# Designing a minibinder against a Piscirickettsia acyl-CoA N-acyltransferase

The target is an acyl-CoA N-acyltransferase from Piscirickettsia.

Target sequence: MQTTIAPLERHKALTCERLMRQIPESFKNEVTINHYARHFEKMHILAAHTHQRIVGFMGLQQHAPITTEVALIAILKPYQQQGIGLSLIDAAEKYSRNIRHQYLVVKTPYDENNTPASQRIAERFYSKVGFAKLIDLPEIWAGQSGQLMLKKIMCQ

Starting binder sequence: MEKLSKEEMINLLRYFLAEKPEINGKPPDSEKMKKKLLEAANKYYKNEERRKEMKEILDEIFK

A model of the two together, with the target as the first chain:
Amino acid sequence: MQTTIAPLERHKALTCERLMRQIPESFKNEVTINHYARHFEKMHILAAHTHQRIVGFMGLQQHAPITTEVALIAILKPYQQQGIGLSLIDAAEKYSRNIRHQYLVVKTPYDENNTPASQRIAERFYSKVGFAKLIDLPEIWAGQSGQLMLKKIMCQ
Amino acid sequence: MEKLSKEEMINLLRYFLAEKPEINGKPPDSEKMKKKLLEAANKYYKNEERRKEMKEILDEIFK
Repeated sequence: MQTTIAPLERHKALTCERLMRQIPESFKNEVTINHYARHFEKMHILAAHTHQRIVGFMGLQQHAPITTEVALIAILKPYQQQGIGLSLIDAAEKYSRNIRHQYLVVKTPYDENNTPASQRIAERFYSKVGFAKLIDLPEIWAGQSGQLMLKKIMCQ
Repeated sequence: MEKLSKEEMINLLRYFLAEKPEINGKPPDSEKMKKKLLEAANKYYKNEERRKEMKEILDEIFK
């Protein structure tokens, strides 16, 4: 299957919102979708195309020196577990290297005492593509615990 | 991986700790947050020198 990753430059919020609504198992309520939608126009958006259709995206933010945050990743369910997430991470590394950033960072849900296996899917993905835990972030998201994971961007 | 400099770690954590307050608009209690972060760091980092470094980082962030 051929997948192409390219920046999304037009209609970022509209396009990303439509994709999120097609993944109700991950994005279940309008409050969450609208929260991200307010930020999409300021993000660098990488879109994954298969057969000329957008099937996933990744939103990137640059709030800290030398570090790019992966704010979210969304991939339509029929296209999950086919390497598209890795392709998005590779493109994020290339983009971040070009702006002289040294790290990718992500926040994932994590509570060592009570995280259901279904909520660990994101942690397993990021670990598989080279992220490692940096520190737990207790009660940082409206009382929900999480962790910060980091990947060093390697020189080519 | 664990080769972030002290300054790099301070900058990174300041960014994530300065994110918007919870939905009700109240900022986190900074003494409570510092304590919880220090406890989490001590639980994760077992090397004594690394633990001291994390305390110094958190002291700087929350001063």

All structures here are computed, and every effect on binding is a prediction drawn from them rather than a measurement.

## 1. p.Lys3Glu + p.Asn11Lys + p.Tyr44Phe

In the starting binder, Lys3 grazes target Tyr103, Asn11 rests on target Pro65, and Tyr44 lies against target Lys133 and hydrogen-bonds to its backbone. With these swaps, affinity for the target is expected to increase.

Glu3 still grazes Tyr103, Lys11 has no stable partner, and Phe44 keeps the packing without the hydrogen bond. The contacts do not explain the gain, but all three swaps are carried forward.

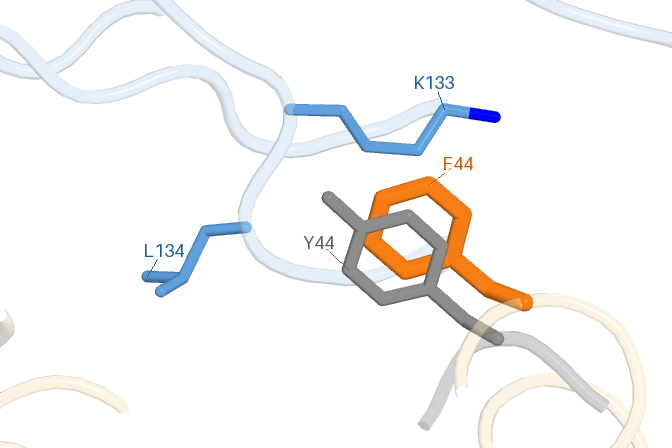
The p.Tyr44Phe swap beside target Lys133 and Leu134, with the old side chain gray, the new one orange and target residues blue. Each close-up shows one of several predicted models, with close polar atoms joined by dashes; the text goes by what most predictions agree on, which may be fewer bonds.

## 2. p.Leu4Met + p.Glu8Arg

Binder Leu4, in the opening loop, lies against target Tyr103 and Leu150, while Glu8 in helix 1 rests on target Ile66. Predicted affinity after the swaps is essentially unchanged, and neither is kept.

Met4 covers the same residues, and Arg8 retains Ile66 while adding a hydrogen bond to target Gln102. Both new side chains seem able to supply the nonpolar contact of the old ones.

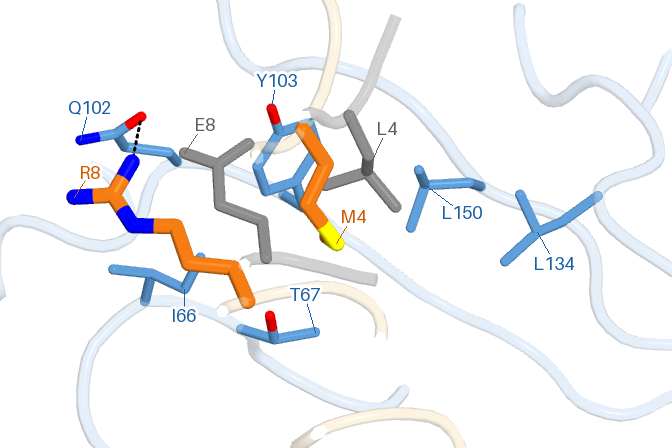
The p.Leu4Met and p.Glu8Arg swaps near target Ile66, Gln102, Tyr103 and Leu150.

## 3. p.Phe16Trp + p.Leu17Ile + p.Tyr45Gln

In helix 1, Phe16 contacts target Glu69, Val105, Lys107 and Leu148, and Leu17 brushes target Ile140. Binder Tyr45 hydrogen-bonds to the backbone of target Leu134. The model suggests that these swaps leave affinity lower than before.

Trp16 keeps the same partners and Ile17 brushes target Leu137, but Gln45 makes no lasting contact. The lost backbone bond is a plausible cause, although the bulkier tryptophan may contribute.

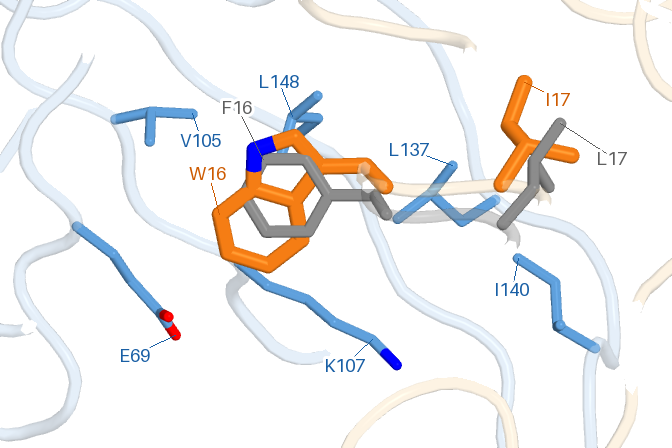
The p.Phe16Trp and p.Leu17Ile swaps among target Glu69, Val105, Lys107, Leu137, Ile140 and Leu148.

## 4. p.Phe16Ile + p.Glu19Asp + p.Lys36Ala

Near Phe16 and its patch of target strands, binder Glu19 forms a salt bridge with target Lys107, close to the like charge of Glu69. In helix 2, Lys36 rests on target Pro138 and pairs with Glu139. The variant is predicted to bind about as strongly as the best design so far, which stays in place.

Ile16 retains only Leu148, Asp19 trades the salt bridge for a hydrogen bond to target His63, and Ala36 keeps only Pro138. New packing by binder Leu12 and Ile23 may offset these losses.

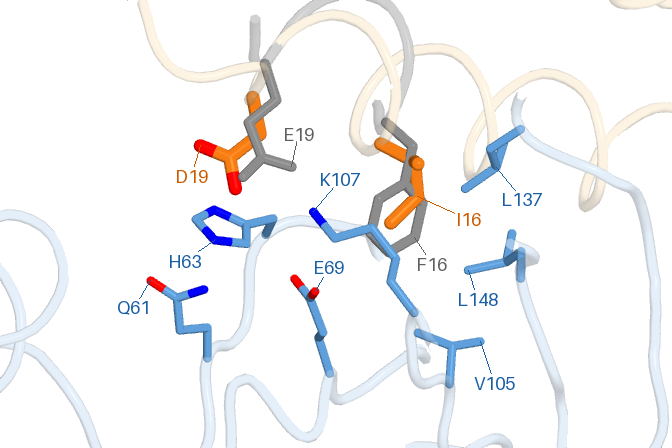
The p.Phe16Ile and p.Glu19Asp swaps near target His63, Glu69, Lys107 and Leu148.

## 5. p.Leu4Lys + p.Lys36Phe + p.Lys43Ile

Binder Leu4 covers target Tyr103 and Leu150, Lys36 pairs with target Glu139, and Lys43 just reaches target Glu112. This combination is expected to be a far poorer binder than the best design so far.

No reliable bound arrangement emerges, so the new contacts are unknown. Placing a charge on the nonpolar patch at position 4 is a reasonable suspect, especially as alanine at 36 was tolerated without the salt bridge.

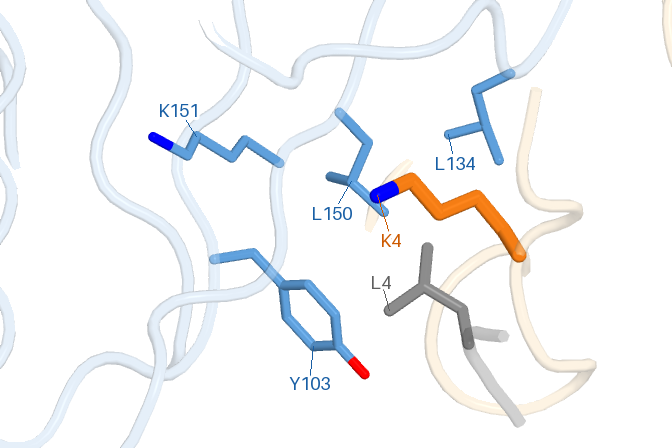
The p.Leu4Lys swap near target Tyr103, Leu134 and Leu150, with the variant laid onto the earlier design's pose.

## 6. p.Leu12Phe + p.Lys36Arg + p.Leu37Arg

Binder Leu12 sits against target Thr67. In helix 2, Lys36 meets target Pro138 and Glu139, and Leu37 lies on Leu137 and Pro138. With these swaps, affinity is predicted to fall sharply.

The model cannot place this binder with confidence. A ring may not fit at position 12, and Arg37 would bring a charge to a hydrophobic contact, but the effects cannot be separated.

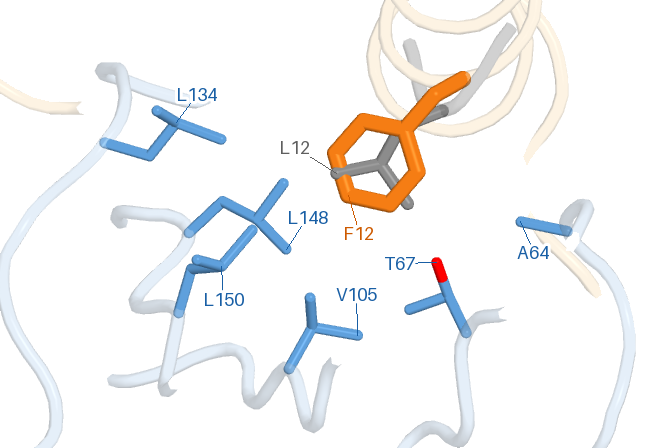
The p.Leu12Phe swap near target Ala64, Thr67, Val105 and Leu148.

## 7. p.Glu8Gly + p.Glu19Asn + p.Lys43Gln

Binder Glu8 rests on target Ile66, Glu19 pairs with target Lys107, and Lys43 grazes target Glu112. Expected affinity after the swaps is reduced.

None of the new residues holds a steady contact. Glycine offers no side chain to Ile66 and may loosen helix 1, while the two amides cannot form salt bridges.

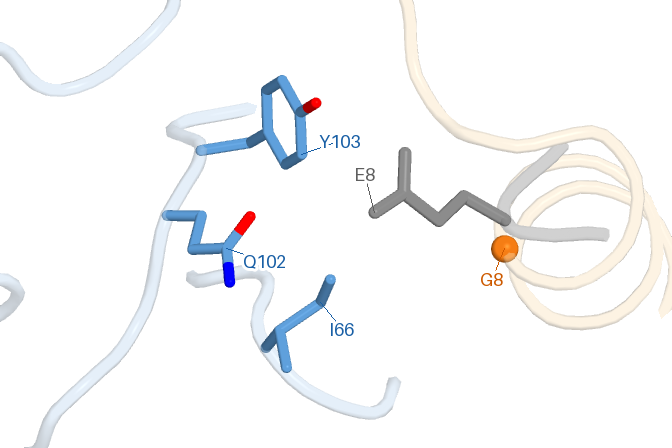
The p.Glu8Gly swap near target Ile66, Gln102 and Tyr103.

## 8. p.Glu8Tyr + p.Tyr15Phe + p.Leu17Phe

Along helix 1, Glu8 meets target Ile66, Tyr15 lies on target His63, and Leu17 brushes target Ile140. The model suggests that these swaps leave affinity roughly where it was, and they are not retained.

Tyr8 touches target Ile66 and Tyr103 and hydrogen-bonds to Thr67. Phe15 keeps His63, while Phe17 gains target Leu137 as binder Leu37 loses it. The rings may redistribute packing more than they add to it.

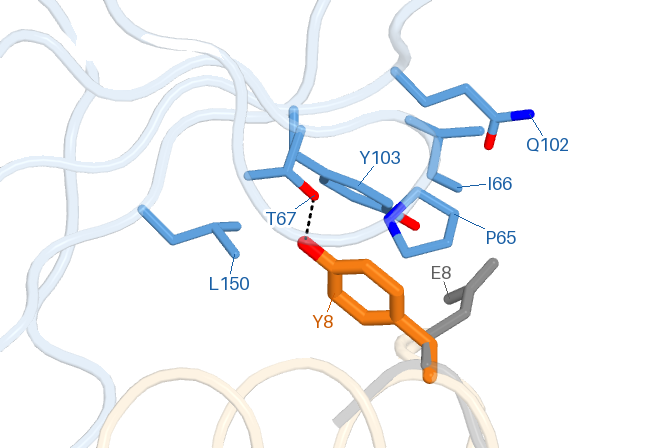
The p.Glu8Tyr swap near target Ile66, Thr67 and Tyr103.

## 9. p.Leu4Ala + p.Leu12Ile + p.Leu13Tyr

These binder leucines face the target's strands: Leu4 at Tyr103 and Leu150, Leu12 at Thr67, and Leu13, lightly, at Ile135 and Leu148. The variant is expected to bind much less strongly.

It has no dependable modelled pose. Shrinking one side chain, branching another nearer the backbone and enlarging the third could each spoil a close hydrophobic fit.

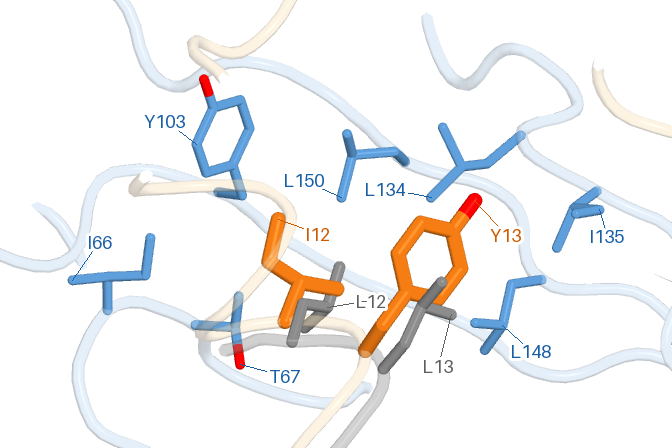
The p.Leu12Ile and p.Leu13Tyr swaps near target Thr67, Leu134, Ile135 and Leu148.

## 10. p.Phe16Glu + p.Leu17Met + p.Lys36Ala

Binder Phe16 spans target Glu69, Val105, Lys107 and Leu148, Leu17 grazes target Ile140, and Lys36 pairs with target Glu139. The result is predicted to be a poorer binder than the best design so far.

Glu16 gains a salt bridge and a backbone hydrogen bond with Lys107 and keeps Leu148, but lies close to Glu69. Met17 changes little, and Ala36 again loses the salt bridge. Since variant 4 tolerated Ala36 alongside a nonpolar residue at 16, the acid is the likelier liability.

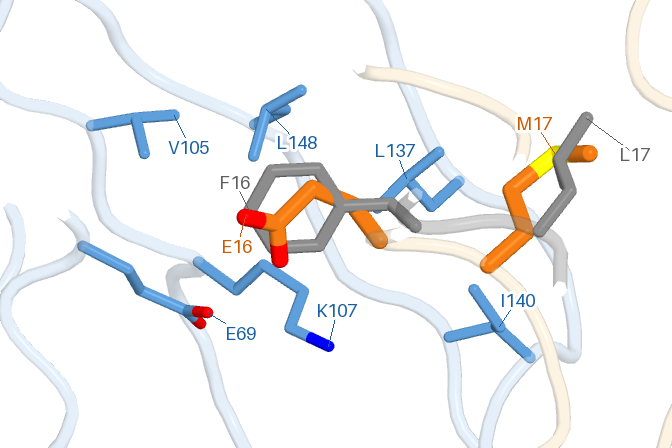
The p.Phe16Glu and p.Leu17Met swaps near target Glu69, Lys107, Ile140 and Leu148.

## 11. p.Glu8Lys + p.Glu19Arg + p.Lys43Glu

These swaps reverse the charges of binder Glu8, on target Ile66; Glu19, paired with target Lys107; and Lys43, at the edge of target Glu112. Affinity is expected to decrease as a result.

The binder shifts on the target. Lys8 contacts Ile66 and Gln102 much as the tolerated Arg8 did, whereas Arg19 and Glu43 find no stable partners. The reversals at 19 and 43 therefore seem more likely to be responsible.

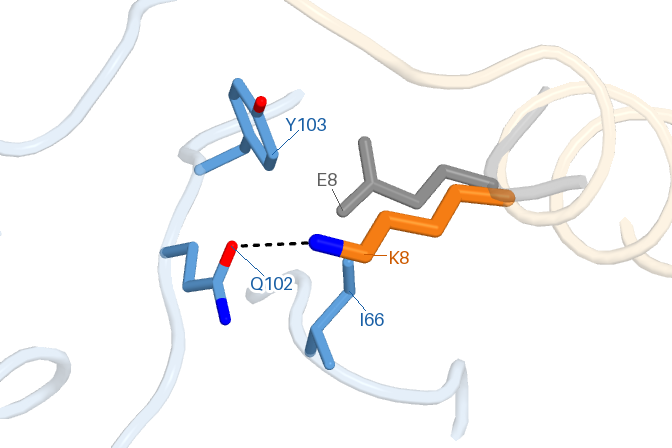
The p.Glu8Lys swap near target Ile66, Gln102 and Tyr103.

## 12. p.Pro21Ala + p.Pro27Lys + p.Phe44Tyr

Neither Pro21, in helix 1, nor Pro27, in a binder loop, has a steady target contact. Phe44 lies on target Lys133. Predicted affinity after the swaps is greatly improved, and this becomes the best design so far.

Ala21 and Lys27 also lack partners, and the restored Tyr44 simply rests on Lys133. The new contacts arise along helix 1, where Glu8 hydrogen-bonds to target Thr67, Leu12 reaches target His63, and Tyr15 hydrogen-bonds to target Gln61. Proline cannot donate a backbone hydrogen bond, so its removal may let the helix seat better, although no swap is tested alone.

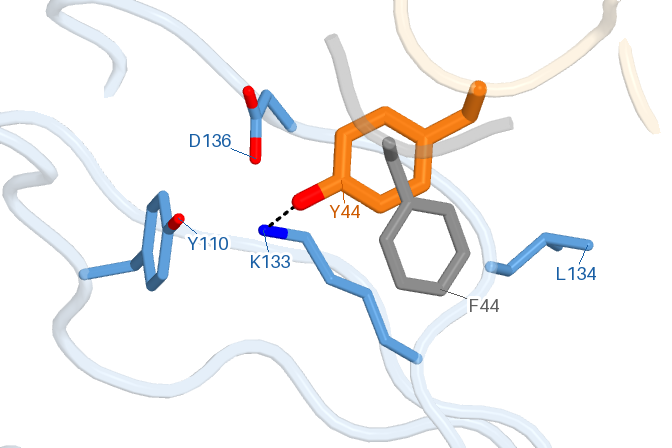
The p.Phe44Tyr swap near target Tyr110, Lys133, Leu134 and Asp136.

## 13. p.Glu19Arg + p.Asn24Asp

Binder Glu19 now packs against and hydrogen-bonds to target His35, besides pairing with Lys107. Asn24 brushes target Ala142. The model suggests that these swaps leave affinity far lower than before.

Asp24 still brushes Ala142. Arg19 forms a salt bridge with target Glu69, but loses His35 and approaches the positive Lys107, and the helix 1 contacts gained in variant 12 disappear. Pairing with Glu69 appears to be a poor substitute for the original arrangement.

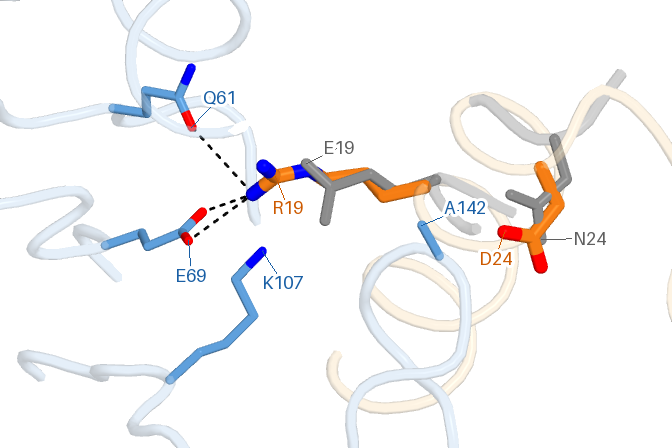
The p.Glu19Arg and p.Asn24Asp swaps near target Glu69, Lys107 and Ala142, with the old binder laid onto the new pose.

## 14. p.Leu4Ile + p.Ala40Lys

Binder Leu4 contacts target Tyr103, Leu134 and Leu150, and Ala40 in helix 2 rests on target Asp136. The variant is predicted to bind more strongly, and both swaps are carried forward.

Ile4 keeps Tyr103 and Leu150 and adds a backbone hydrogen bond to Tyr103. Lys40 stays on Asp136 and reaches target Glu112 to form a salt bridge. Either addition could account for the gain, and lysine suits this acidic neighbourhood.

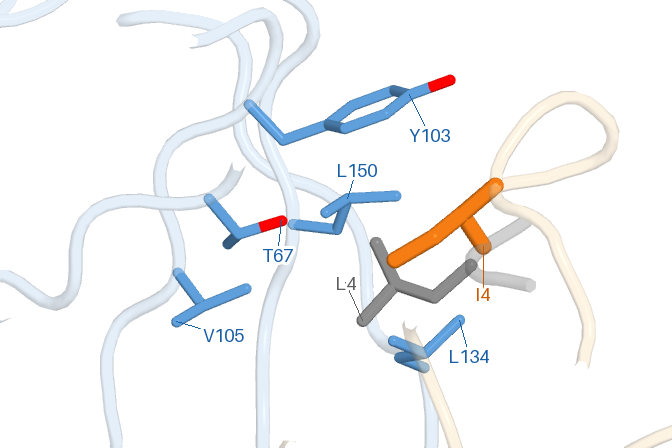
The p.Leu4Ile swap near target Tyr103, Leu134 and Leu150.

## 15. p.Glu8Asp + p.Leu12Glu

Binder Glu8 now lies along target Ala64, Ile66 and Thr67, hydrogen-bonding to the backbone of the latter two and to the Thr67 side chain. Leu12 packs against target Ala64, Thr67 and Val105. This pair is expected to make a far poorer binder than the best design so far.

The shorter Asp8 abandons that network for target Tyr103. Glu12 hydrogen-bonds to target His63 and Thr67 but loses Ala64 and Val105. These new bonds probably cannot repay the lost network and the cost of putting a charge in a nonpolar site.

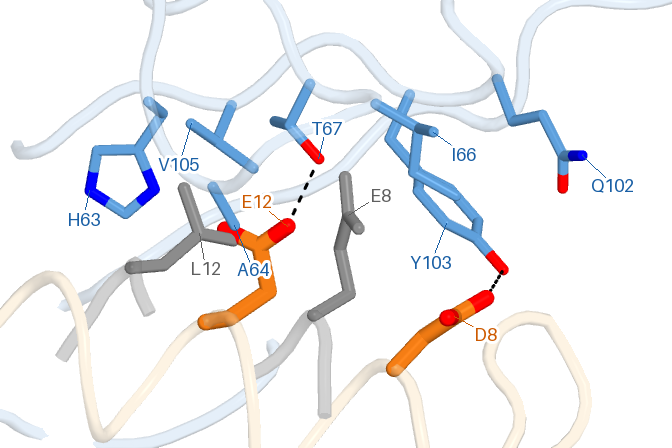
The p.Leu12Glu and p.Glu8Asp swaps near target His63, Ala64, Ile66, Thr67, Tyr103 and Val105.

## 16. p.Leu13Ser + p.Glu22Leu

In helix 1, Leu13 rests on target Ile135 and Glu22 forms a salt bridge with target Arg38. With these swaps, affinity is predicted to drop steeply.

Ser13 still touches Ile135, but Leu22 has no lasting partner. The binder moves, and Glu8 loses its bond to the backbone of target Ile66. Reduced hydrophobic bulk and the missing salt bridge may both unsettle the helix.

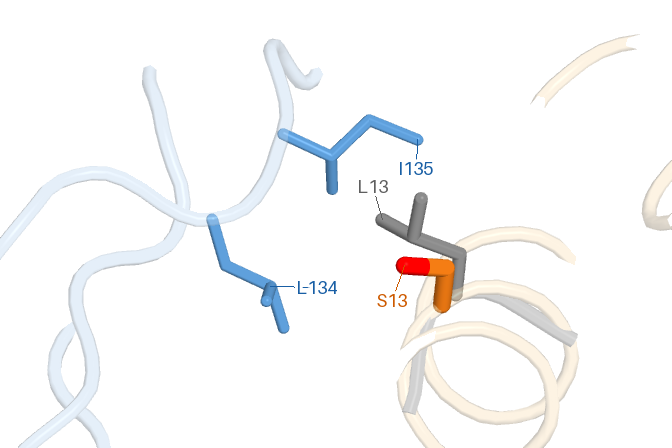
The p.Leu13Ser swap near target Leu134 and Ile135, with the old binder laid onto the new pose.

## 17. p.Tyr15Ser + p.Glu19Thr + p.Lys36Met

Binder Tyr15 lies on target His63, Glu19 links target His35 and Lys107, and Lys36 meets target Pro138 and Glu139. Computed affinity after the swaps is reduced.

Ser15 keeps His63, Thr19 packs against target His35 and Ile140, and Met36 stays on Pro138. Both salt bridges and the bond from position 19 to His35 are gone, and the remaining packing apparently does not compensate.

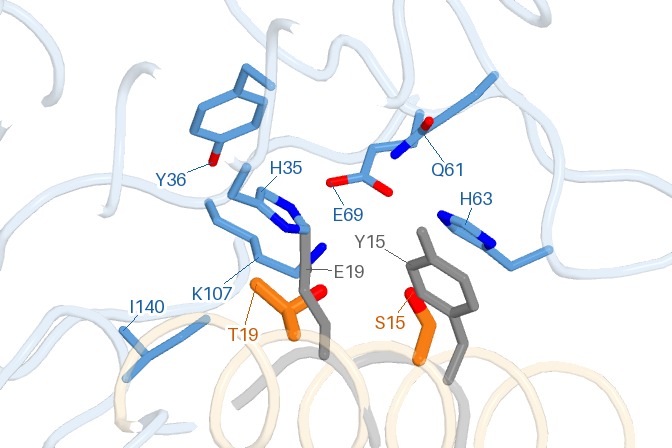
The p.Glu19Thr and p.Tyr15Ser swaps near target His35, His63, Lys107 and Ile140.

## 18. p.Leu13Tyr + p.Glu19Arg + p.Lys40Met

Binder Leu13 contacts target Ile135, Glu19 engages target His35 and Lys107, and Lys40 pairs with target Glu112 while resting on Asp136. The model suggests that these swaps leave affinity much lower than before.

Tyr13 adds packing on target Leu137 and a hydrogen bond to the Asp136 backbone, but the binder shifts. Arg19 sits near the like charge of Lys107, and Met40 loses the salt bridge. Repulsion at 19 would fit the earlier arginine variants, though the other swaps may share the cost.

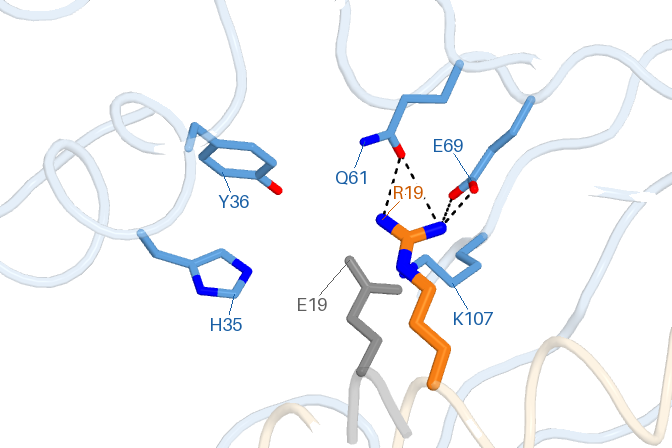
The p.Glu19Arg swap near target His35, Glu69 and Lys107.

## What the target wants from a binder

The best design overall is variant 14, which has a confidently modelled interface and is predicted to bind far more strongly than the start. It carries p.Lys3Glu + p.Leu4Ile + p.Asn11Lys + p.Pro21Ala + p.Pro27Lys + p.Ala40Lys, with position 44 back to tyrosine.

Final binder sequence: MEEISKEEMIKLLRYFLAEKAEINGKKPDSEKMKKKLLEKANKYYKNEERRKEMKEILDEIFK

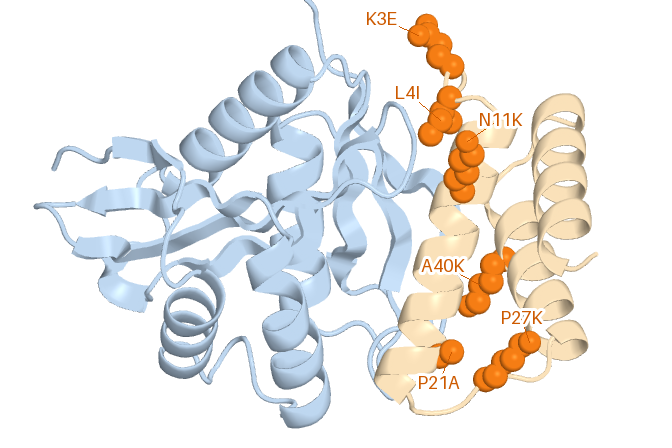
The final complex, with the target pale blue, the binder pale orange and side chains that differ from the start as orange spheres.

Because the swaps always come in groups, preferences at single positions remain inferences. The predictions favor a hydrophobic face against the target's strands: isoleucine or a similar residue at binder position 4 for Tyr103 and Leu150, leucines at 12 and 13 for Val105 and Ile135, and phenylalanine at 16 for Leu148. They also favor keeping binder Leu37 on target Pro138 and Tyr45 bonded to the target's Leu134 backbone.

Around this face, the predictions favor matched polar groups. Binder Glu8 bonds to target Ile66 and Thr67, Glu19 to His35 and Lys107, and Glu22 to Arg38, while binder Lys40 and Lys43 meet target Glu112. The Lys36 salt bridge appears more dispensable, and position 8 accepted other large residues in the earlier design. The largest predicted gain accompanies replacing the prolines at 21 and 27 and restoring Tyr44.

The changes to avoid, according to these predictions, are charges on the hydrophobic face, marked changes of size at binder positions 4, 12 and 13, a short residue at 8, and arginine at 19.